# Mutating a nanobody against a bacterial helix-turn-helix regulator

An aspartate in a loop of the target, a bacterial helix-turn-helix transcriptional regulator, offered the starting nanobody two holds: its charged side chain and its backbone. The structures and binding effects described here were all inferred by computation, and none was measured.

Target: MAAPDPRSFLPLKPVDLEMLLALAEQDLHGYGLVQAISEHTDGLLVLDPGNLYRVVKRLLAEALIAEADRETADAAERRKYYRITPLGGRVLAKELDRLRLLVNATSTRQTIKRWTS

Starting nanobody: EVQLVESGGGLVRAGGSLRLSCAASLRTESVFIKAMGWFRQDPGKEREFVAAIRMFSGRTSYPDSVKGRFTISKDNARNAVYLQMNNLKPEDTAVYYCAVDTGGGFELSSVDYWGQGTQVTVSS

This is the structural model for those sequences.
């Protein structure tokens, strides 16, 4: 049984990229995900509960994330935490490399210079 | 399951330096180390946070008691972290425990794996 090729998931949707970035840093529950993504994107991407649910469900089905087994604070919270899987980590790494190559290309740099001054 | 190999403790005079090392070995890919660092403990007291580093971002954190004197760094290829301890004071004397948090919260209650501890003794 062969593991899926990480490249078959690329390119990622922007929201899927942000979800994987947030979960590579820390296991998070739904509120934590919305906050982390909003902060990382400077407010450009703020997920409402319905959109969050659909993204989480898709990423779970693709096995890029999983529910985390958290024995958290007794009085605090009974929330589902999510974590990035090894496959999710490999997919994230491949997408970041793709984007690194894109932004470092000579034509990209010249395009930026042309329209940002 | 994560196995931790610690090194670098010892006896040093006040004002001196030591460098601690901790390497984590993974048995399976199902474990994803998100934070590593150290706590320290005096006999009869709770373990006290000393330093942490986020293995993805490289962000570090320290309590005020060690800021400016201690520096944590990482080597992701080895799943290893290093603690450079400079300008050591007698109150830094403790057993230092490497810690791994697979969820990344890095609080005393959330640490998943602990090292066996290494003694650091700072003489006046």
């Amino acid at each position: 049984m062969a593991a899926p090729d990480p490249r078959s998931f690329l390119p990622l949707k922007p929201v899927d990229l942000e979800m994987l970035l947030a979960l590579a840093e820390q296991d998070l529950h739904g509120y934590g995900l919305v906050q982390a993504i909003s902060e990382h994107t400077d407010g450009l991407l703020v997920l409402d509960p319905g959109n969050l649910y659909r993204v989480v469900k898709r990423l779970l089905a693709e096995a890029l994330i999983a529910e985390a087994d958290r024995e958290t604070a007794d009085a605090a919270e009974r929330r589902k935490y999510y974590r990035i899987t090894p496959l999710g980590g490999r997919v994230l790494a491949k997408e970041l490399d793709r984007l690194r190559l894109l932004v470092n290309a000579t034509s990209t740099r010249q395009t930026i210079k042309r329209w940002t001054s | 399951e994560v196995q931790l190999v610690e090194s670098g403790g010892g006896l040093v005079r006040a004002g001196g330096s030591l460098r601690l090392s901790c390497a984590a070995s993974l048995r399976t890919e199902s474990v994803f180390i998100k934070a590593m660092g150290w706590f320290r403990q005096d006999p009869g007291k709770e373990r006290e946070f000393v330093a942490a580093i986020r293995m993805f971002s490289g962000r570090t954190s320290y309590p005020d008691s060690v800021k400016g004197r201690f520096t944590i760094s990482k080597d992701n290829a080895r799943n290893a972290v290093y603690l450079q301890m400079n300008n050591l004071k007698p109150e830094d004397t403790a057993v230092y425990y490497c810690a791994v948090d697979t969820g990344g919260g890095f609080e005393l209650s959330s640490v998943d794996y602990w090292g066996q501890g290494t003694q650091v003794t700072v003489s006046s």

Numbering is sequential along each chain, with no antibody scheme applied. The aspartate, target Asp27, formed a salt bridge with binder Lys34 in CDR1 and a backbone hydrogen bond with binder Gly103 in CDR3. Binder CDR2 lay against the preceding helix, around target Ala24 and Glu25. Each round mutated the best design so far and was compared with it.

## Round 1: Ser30→Asp + Arg54→Ser

Ser30 in CDR1 grazed target Pro86, while Arg54 in CDR2 packed against target Glu25 and hydrogen-bonded to Gln26. The pair gave a large predicted loss, with no reliable binding pose. Serine may have been too short to replace arginine's contacts, though neither mutation was tested alone.

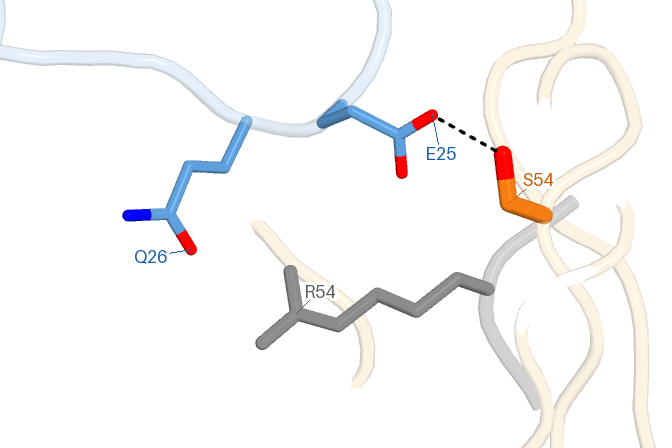
Arg54→Ser near target Glu25 and Gln26, with the old side chain gray, the new one orange and target residues blue. Each close-up shows one of several predicted models, with close polar atoms joined by dashes; the text goes by what most predictions agree on, which may be fewer bonds.

## Round 2: Arg54→Lys + Phe56→Leu + Gly103→Ser

Arg54 met target Glu25 and Gln26, and Phe56 in CDR2 covered target Leu21, Ala24, Glu25 and Leu92. Gly103 bonded to the target's Asp27 backbone. A predicted gain followed, and all three mutations were carried forward.

Lys54 kept arginine's contacts and added a salt bridge to Glu25, a plausible source of the gain. Leu56 covered only Leu21 and Ala24, Ser103 preserved the backbone bond, and binder Lys34 picked up packing against Ala24.

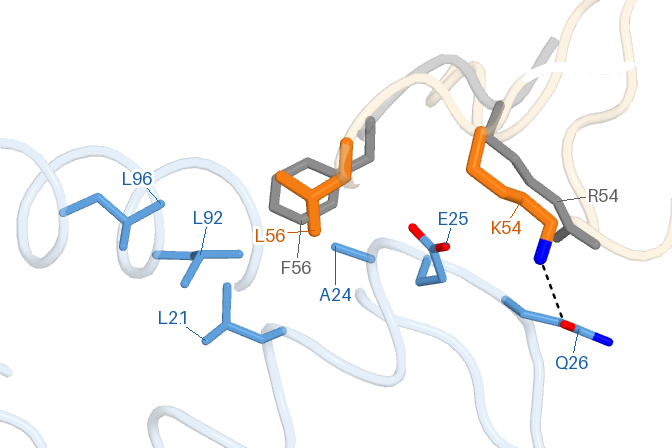
Phe56→Leu and Arg54→Lys near target Leu21, Ala24, Glu25 and Gln26.

## Round 3: Gly104→Gln + Gly105→Gln

Both CDR3 glycines skimmed target Gln26, and Gly104 also brushed Glu25. Replacing them brought a large predicted loss and left the complex without a trustworthy model. Glycine allows backbone angles that other residues resist, which the loop may have needed at one of these positions.

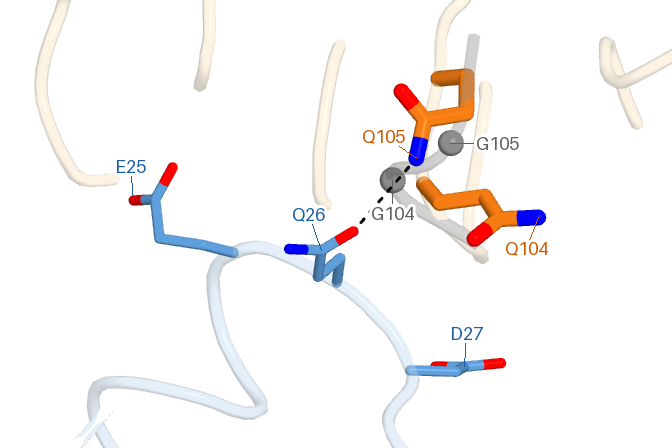
Gly104→Gln and Gly105→Gln near target Glu25, Gln26 and Asp27.

## Round 4: Phe32→Tyr + Leu56→Gly + Ser103→Leu

Phe32 in CDR1 rested on target Ala24 and Ile84, Leu56 on target Leu21 and Ala24, and Ser103 held the backbone bond to target Asp27. The predicted loss was large, and no pose was dependable. Glycine removed a hydrophobic side chain, while leucine may have crowded the backbone pairing.

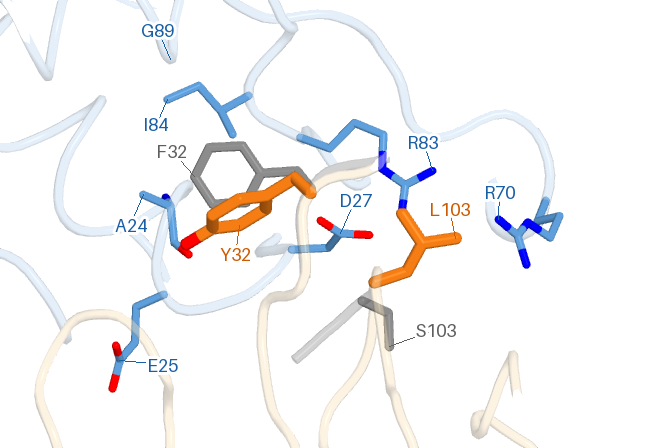
Phe32→Tyr and Ser103→Leu, overlaid on the earlier pose, near target Ala24, Asp27 and Ile84.

## Round 5: Phe32→Met + Arg59→Lys

Phe32 packed against target Ala24 and Ile84, whereas Arg59 in CDR2 only brushed target Glu25 and Glu39. Predicted binding was essentially unchanged, and the variant was not kept.

Met32 reached the same residues as phenylalanine, suggesting that a long hydrophobic chain could replace the ring. Lys59 made no lasting contact. Elsewhere, binder Glu29 paired with target Arg90, and binder Leu56 packed against Glu25.

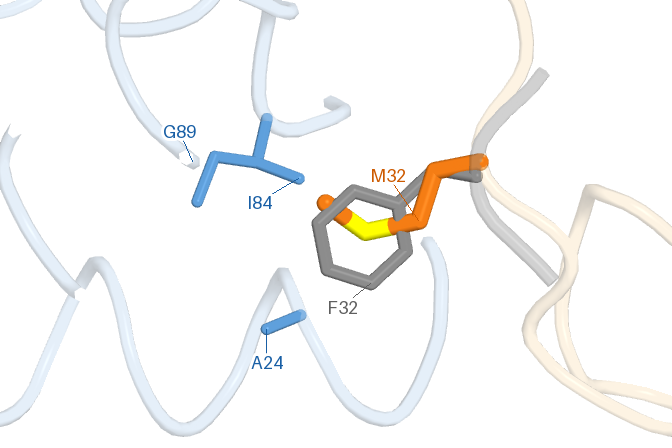
Phe32→Met near target Ala24, Ile84 and Gly89.

## Round 6: Phe32→Tyr + Lys54→Arg + Ser103→Arg + Gly105→Arg

Phe32 lay on target Ala24 and Ile84, and Lys54 engaged target Glu25 and Gln26. Ser103 bonded to target Asp27, and Gly105 skimmed Gln26. Together the mutations produced a large predicted loss, without a credible pose. Arg54 had been accommodated in the starting design, so the bulky, positive additions to CDR3, near target Arg70 and Arg83, were likelier causes.

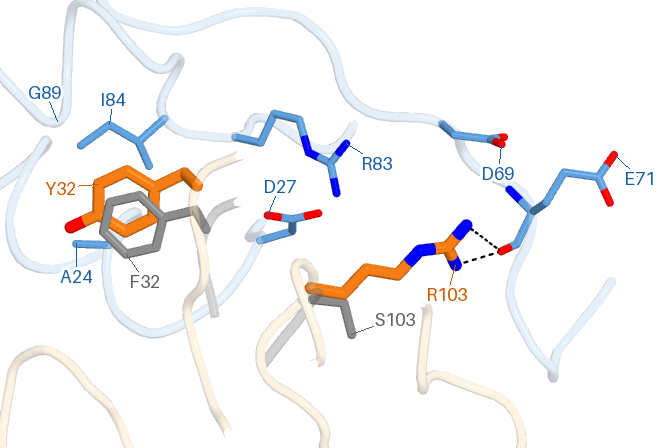
Phe32→Tyr and Ser103→Arg near target Ala24, Asp27, Arg83 and Ile84.

## Round 7: Ser30→Met + Lys34→Arg + Lys54→Asn

Ser30 grazed target Pro86. Lys34 bonded to the target's Leu23 backbone, packed along Ala24 to Gln26 and paired with Asp27, while Lys54 paired with target Glu25. The outcome was a large predicted loss with no settled pose. Asparagine gave up charge and reach, and arginine's broader tip may have fitted Lys34's niche poorly.

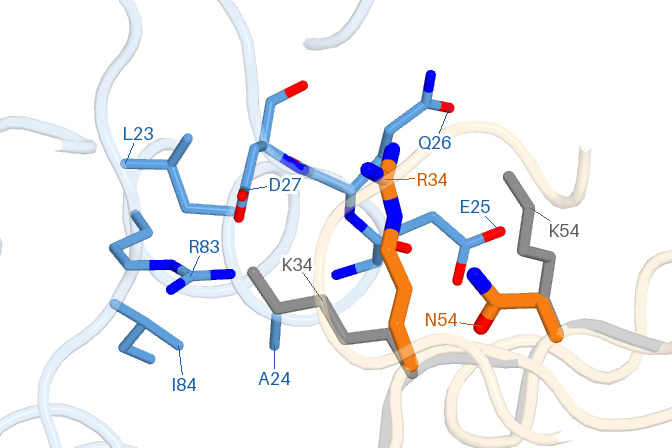
Lys34→Arg and Lys54→Asn, overlaid on the earlier pose, near target Leu23, Glu25 and Asp27.

## Round 8: Gly104→Tyr + Gly105→Tyr + Asp112→Gln

The glycines lightly touched target Gln26, and Asp112 in CDR3 formed a salt bridge with target Arg70. This set also caused a large predicted loss, and the nanobody could not be placed reliably. The lost charge or a side chain at position 104 could have been responsible.

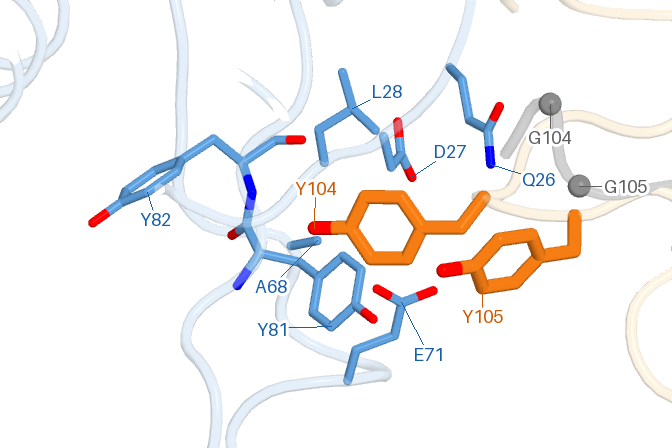
Gly104→Tyr and Gly105→Tyr, overlaid on the earlier pose, near target Gln26, Asp27 and Tyr81.

## Round 9: Arg59→Lys + Gly105→Tyr

Arg59 brushed target Glu25 and Glu39, and Gly105 brushed target Gln26. The variant showed a predicted gain and became the best design so far.

Tyr105 packed against target Gln26, Asp27 and Arg70 and hydrogen-bonded to the Asp27 backbone. Binder Glu107 gained a salt bridge to Arg70, and binder Phe32 reached target Gly89. Since Lys59 remained peripheral, the ring probably mattered most. Round 8's loss therefore seemed to stem from the mutations accompanying Tyr105.

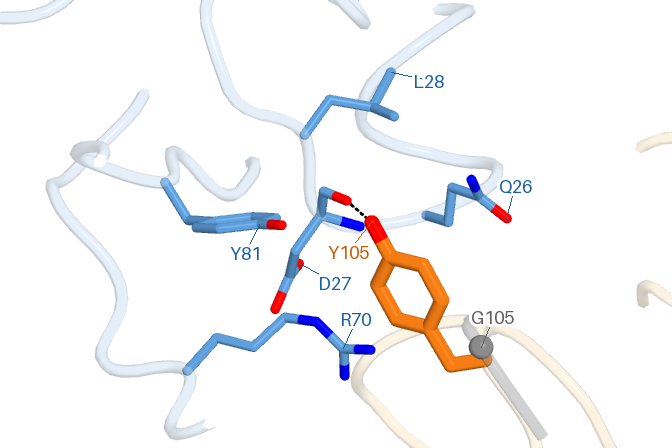
Gly105→Tyr near target Gln26, Asp27, Arg70 and Tyr81.

## Round 10: Phe32→Leu + Leu56→Tyr + Tyr105→Val

Phe32 covered target Ala24, Ile84 and Gly89, Leu56 touched Ala24, and Tyr105 spanned target Gln26, Asp27 and Arg70. A large predicted loss resulted.

Leu32 only grazed target Ile84 and Thr85, Val105 retained just Gln26, and binder Glu107 lost its salt bridge. Tyr56 added target Leu21, apparently too little to offset the smaller side chains.

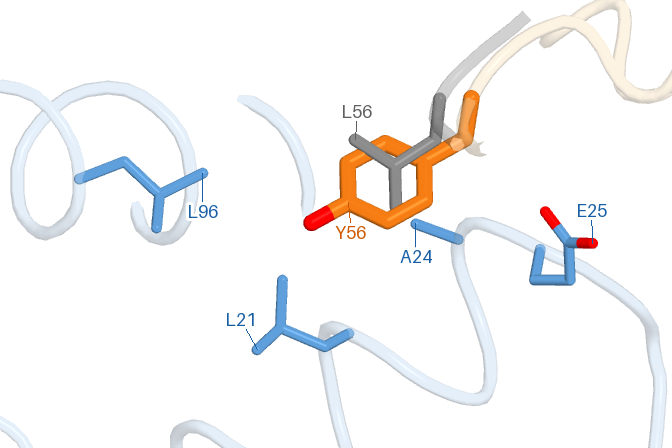
Leu56→Tyr near target Leu21, Ala24, Glu25 and Leu96.

## Round 11: Ser57→Arg + Thr102→Ser + Tyr105→His + Glu107→Gly

Ser57 in CDR2 hydrogen-bonded to target Glu25, and Thr102 in CDR3 brushed target Asp27 and Arg83. Tyr105 packed against target Gln26, Asp27 and Arg70, and Glu107 paired with Arg70. The combination led to a large predicted loss.

Arg57 packed against target His40 and formed a salt bridge with Glu25, but binder Lys54 lost its own. Ser102 bonded to Arg83. His105 kept the backbone bond to Asp27 yet packed only against Gln26, and Gly107 made no steady contact. Releasing Arg70 may have outweighed the additions.

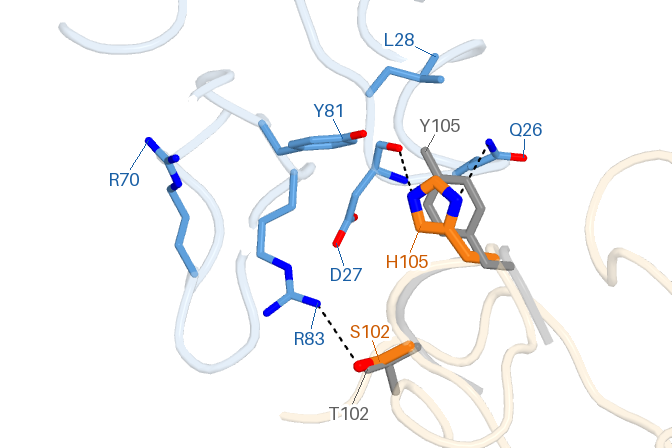
Tyr105→His and Thr102→Ser near target Gln26, Asp27, Arg70 and Arg83.

## Round 12: Phe32→Ala + Ser57→Thr

Phe32 sat on target Ala24, Ile84 and Gly89, and Ser57 bonded to target Glu25. Here the predicted loss was again large. Ala32 had no lasting contact, whereas Thr57 still bonded to and packed against Glu25, though without the backbone bond. The uncovered hydrophobic patch was the likelier cause.

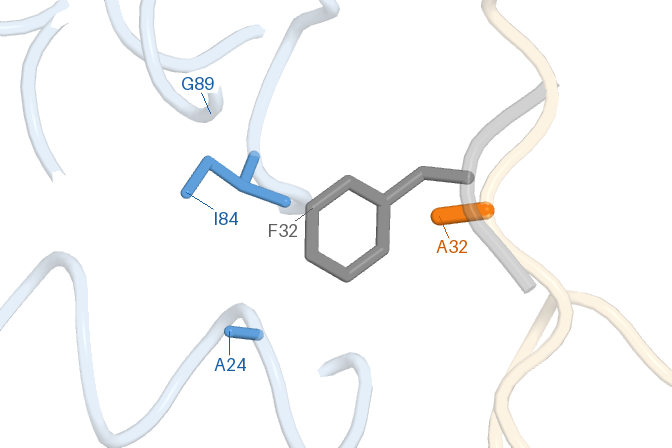
Phe32→Ala near target Ala24, Ile84 and Gly89.

## Round 13: Lys34→Ile + Leu56→Phe + Ser103→Gly

Lys34 bonded to the target's Leu23 backbone and paired with Asp27, despite lying near the like-charged target Arg83. Leu56 touched target Ala24, and Ser103 bonded to Asp27. The mutations amounted to a large predicted loss.

Ile34 kept the packing along target Ala24 to Gln26 but neither polar bond, and binder Lys54 lost its bond to Gln26. Phe56 added target Leu21, Leu92 and Leu96, and Gly103 kept the backbone bond. Both merely restored starting residues, pointing to lysine's missing amine as the main cost.

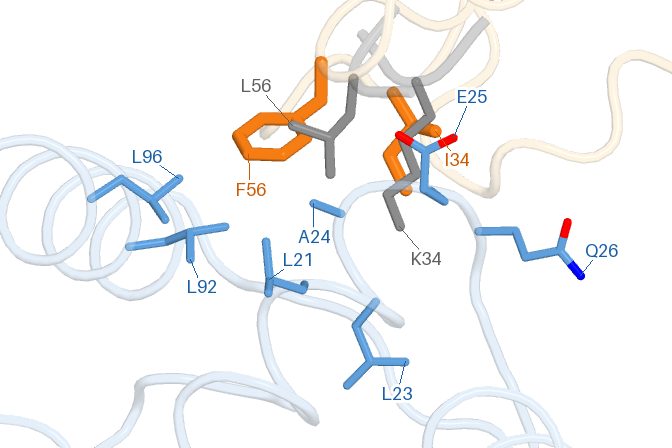
Lys34→Ile and Leu56→Phe near target Leu21, Leu23, Ala24 and Leu92.

## Round 14: Ser30→Ile + Phe32→Tyr + Tyr105→Phe

Ser30 grazed target Pro86, Phe32 covered target Ala24, Ile84 and Gly89, and Tyr105 both packed against and bonded to target Asp27. This time there was a moderate predicted loss.

Ile30 made no stable contact, and Tyr32 no longer reached Gly89. Phe105 kept tyrosine's packing and added target Tyr81 but lacked the hydrogen bond, suggesting that a donor on the ring was useful.

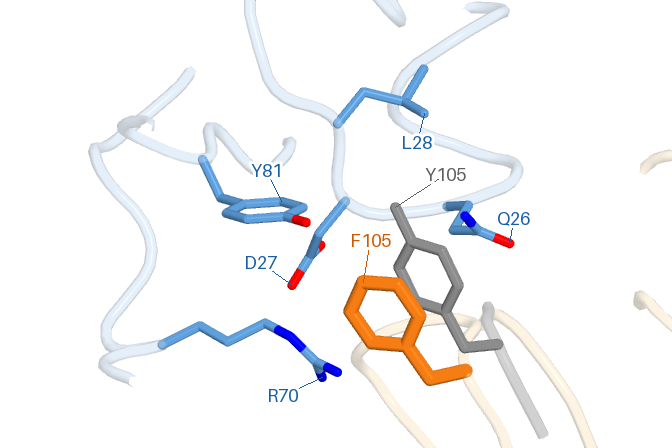
Tyr105→Phe near target Gln26, Asp27, Arg70 and Tyr81.

## Round 15: Phe32→Leu + Ser103→Phe + Tyr105→Phe

Phe32 occupied the patch around target Ile84, while Ser103 and Tyr105 each bonded to the target's Asp27 backbone. The variant suffered a large predicted loss and had no convincing pose. Leu32 and Phe105 had each appeared in well-defined complexes, so suspicion fell on bulk at position 103, as in rounds 4 and 6.

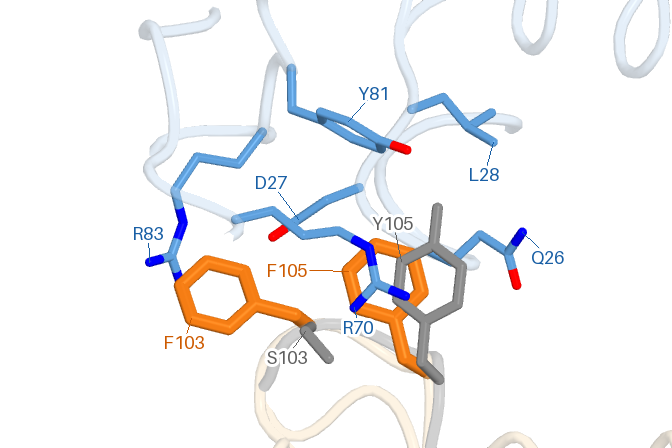
Tyr105→Phe and Ser103→Phe, overlaid on the earlier pose, near target Asp27, Arg70 and Arg83.

## Round 16: Leu56→Ala + Gly104→Tyr + Glu107→Gln

Leu56 packed against target Ala24, Gly104 had lain lightly against target Glu25 and Gln26, and Glu107 paired with target Arg70. A large predicted loss ensued, with the pose uncertain. Every replacement of Gly104 had ended this way, although reduced packing and the neutralized charge may also have contributed.

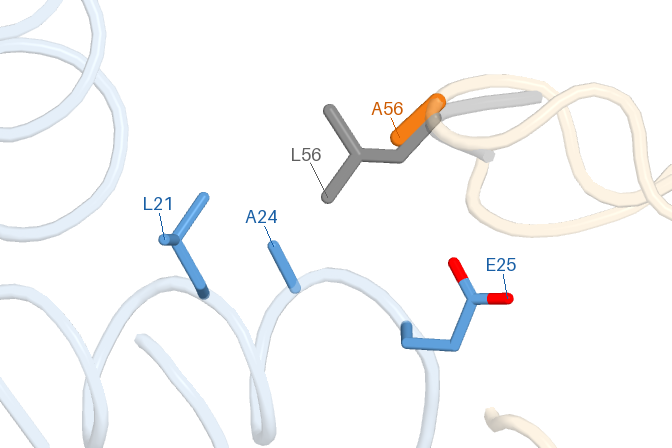
Leu56→Ala, overlaid on the earlier pose, near target Leu21, Ala24 and Glu25.

## Round 17: Ser30→Asp + Asp101→Ser + Tyr105→Trp + Ser110→Asp

Ser30 grazed target Pro86, and Tyr105 lay across target Gln26, Asp27 and Arg70. Asp101 and Ser110 in CDR3 had no steady contacts. These mutations yielded a predicted gain and were all retained.

Trp105 packed against target Gln26, Arg70 and Tyr81 while still bonding to the Asp27 backbone, and Asp110 took over the Arg70 salt bridge from binder Glu107. Asp30 packed against Pro86, binder Ser103 against Asp27, and Ser101 stayed clear. Binder Phe32 lost target Gly89, and binder Lys34 lost Gln26. Tryptophan's combination of a broad ring and a donor plausibly helped, though its share was not isolated.

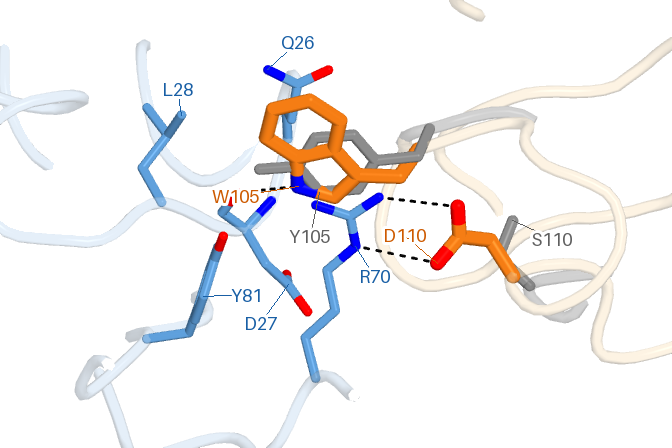
Tyr105→Trp and Ser110→Asp near target Gln26, Asp27, Arg70 and Tyr81.

## Round 18: Trp105→Leu + Asp110→Met

Trp105 covered target Gln26, Arg70 and Tyr81 and bonded to Asp27, while Asp110 paired with Arg70. Exchanging them caused a large predicted loss. Leu105 lost Tyr81 and the hydrogen bond, and Met110 touched Arg70 without a salt bridge. Hydrophobic packing alone appeared insufficient on this polar surface.

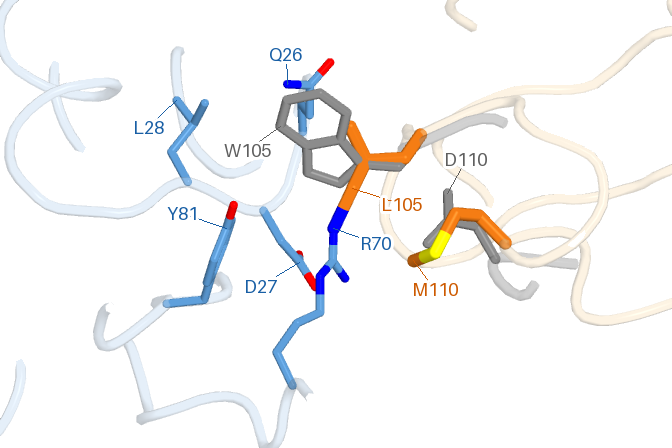
Trp105→Leu and Asp110→Met near target Gln26, Asp27, Arg70 and Tyr81.

## The final design and the target's preferences

The round 17 design was the best overall, with a confidently modelled interface and a large predicted gain over the start. It carried Ser30→Asp + Arg54→Lys + Phe56→Leu + Arg59→Lys + Asp101→Ser + Gly103→Ser + Gly105→Trp + Ser110→Asp.

Final nanobody: EVQLVESGGGLVRAGGSLRLSCAASLRTEDVFIKAMGWFRQDPGKEREFVAAIKMLSGKTSYPDSVKGRFTISKDNARNAVYLQMNNLKPEDTAVYYCAVSTSGWFELSDVDYWGQGTQVTVSS

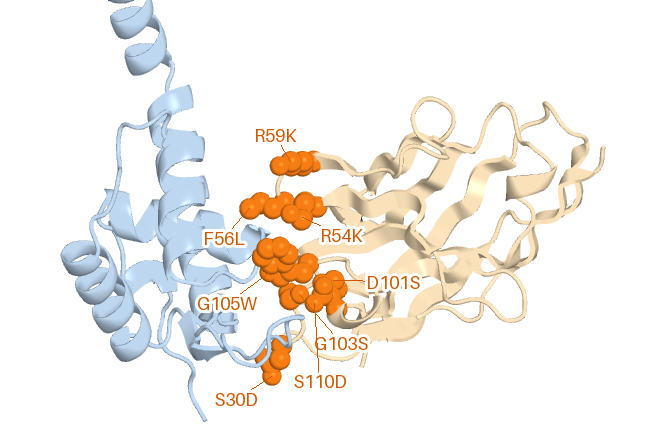
The final complex, with the target pale blue, the binder pale orange and side chains that differ from the start as orange spheres.

The predictions favored a binder that surrounded the target's Ala24 to Asp27 stretch. In CDR1, they favored a large hydrophobic residue at position 32, phenylalanine or possibly methionine, over target Ala24 and Ile84. Lysine at 34 served both the target's Leu23 backbone and Asp27. In CDR2, they favored lysine at 54 and serine at 57 against target Glu25, with leucine at 56 on Ala24.

In CDR3, the preferred pattern was a small residue at 103 pairing with the target's Asp27 backbone, glycine at 104, and tryptophan or tyrosine at 105 to supply both packing and a hydrogen bond. A nearby acidic side chain complemented target Arg70.

Most mutations were tested in combination, so individual effects remained inferences. The predictions argued against bulk at 103 or 104, shrinking 32 or 105, replacing Lys34, shortening Lys54, and removing the negative charge facing target Arg70.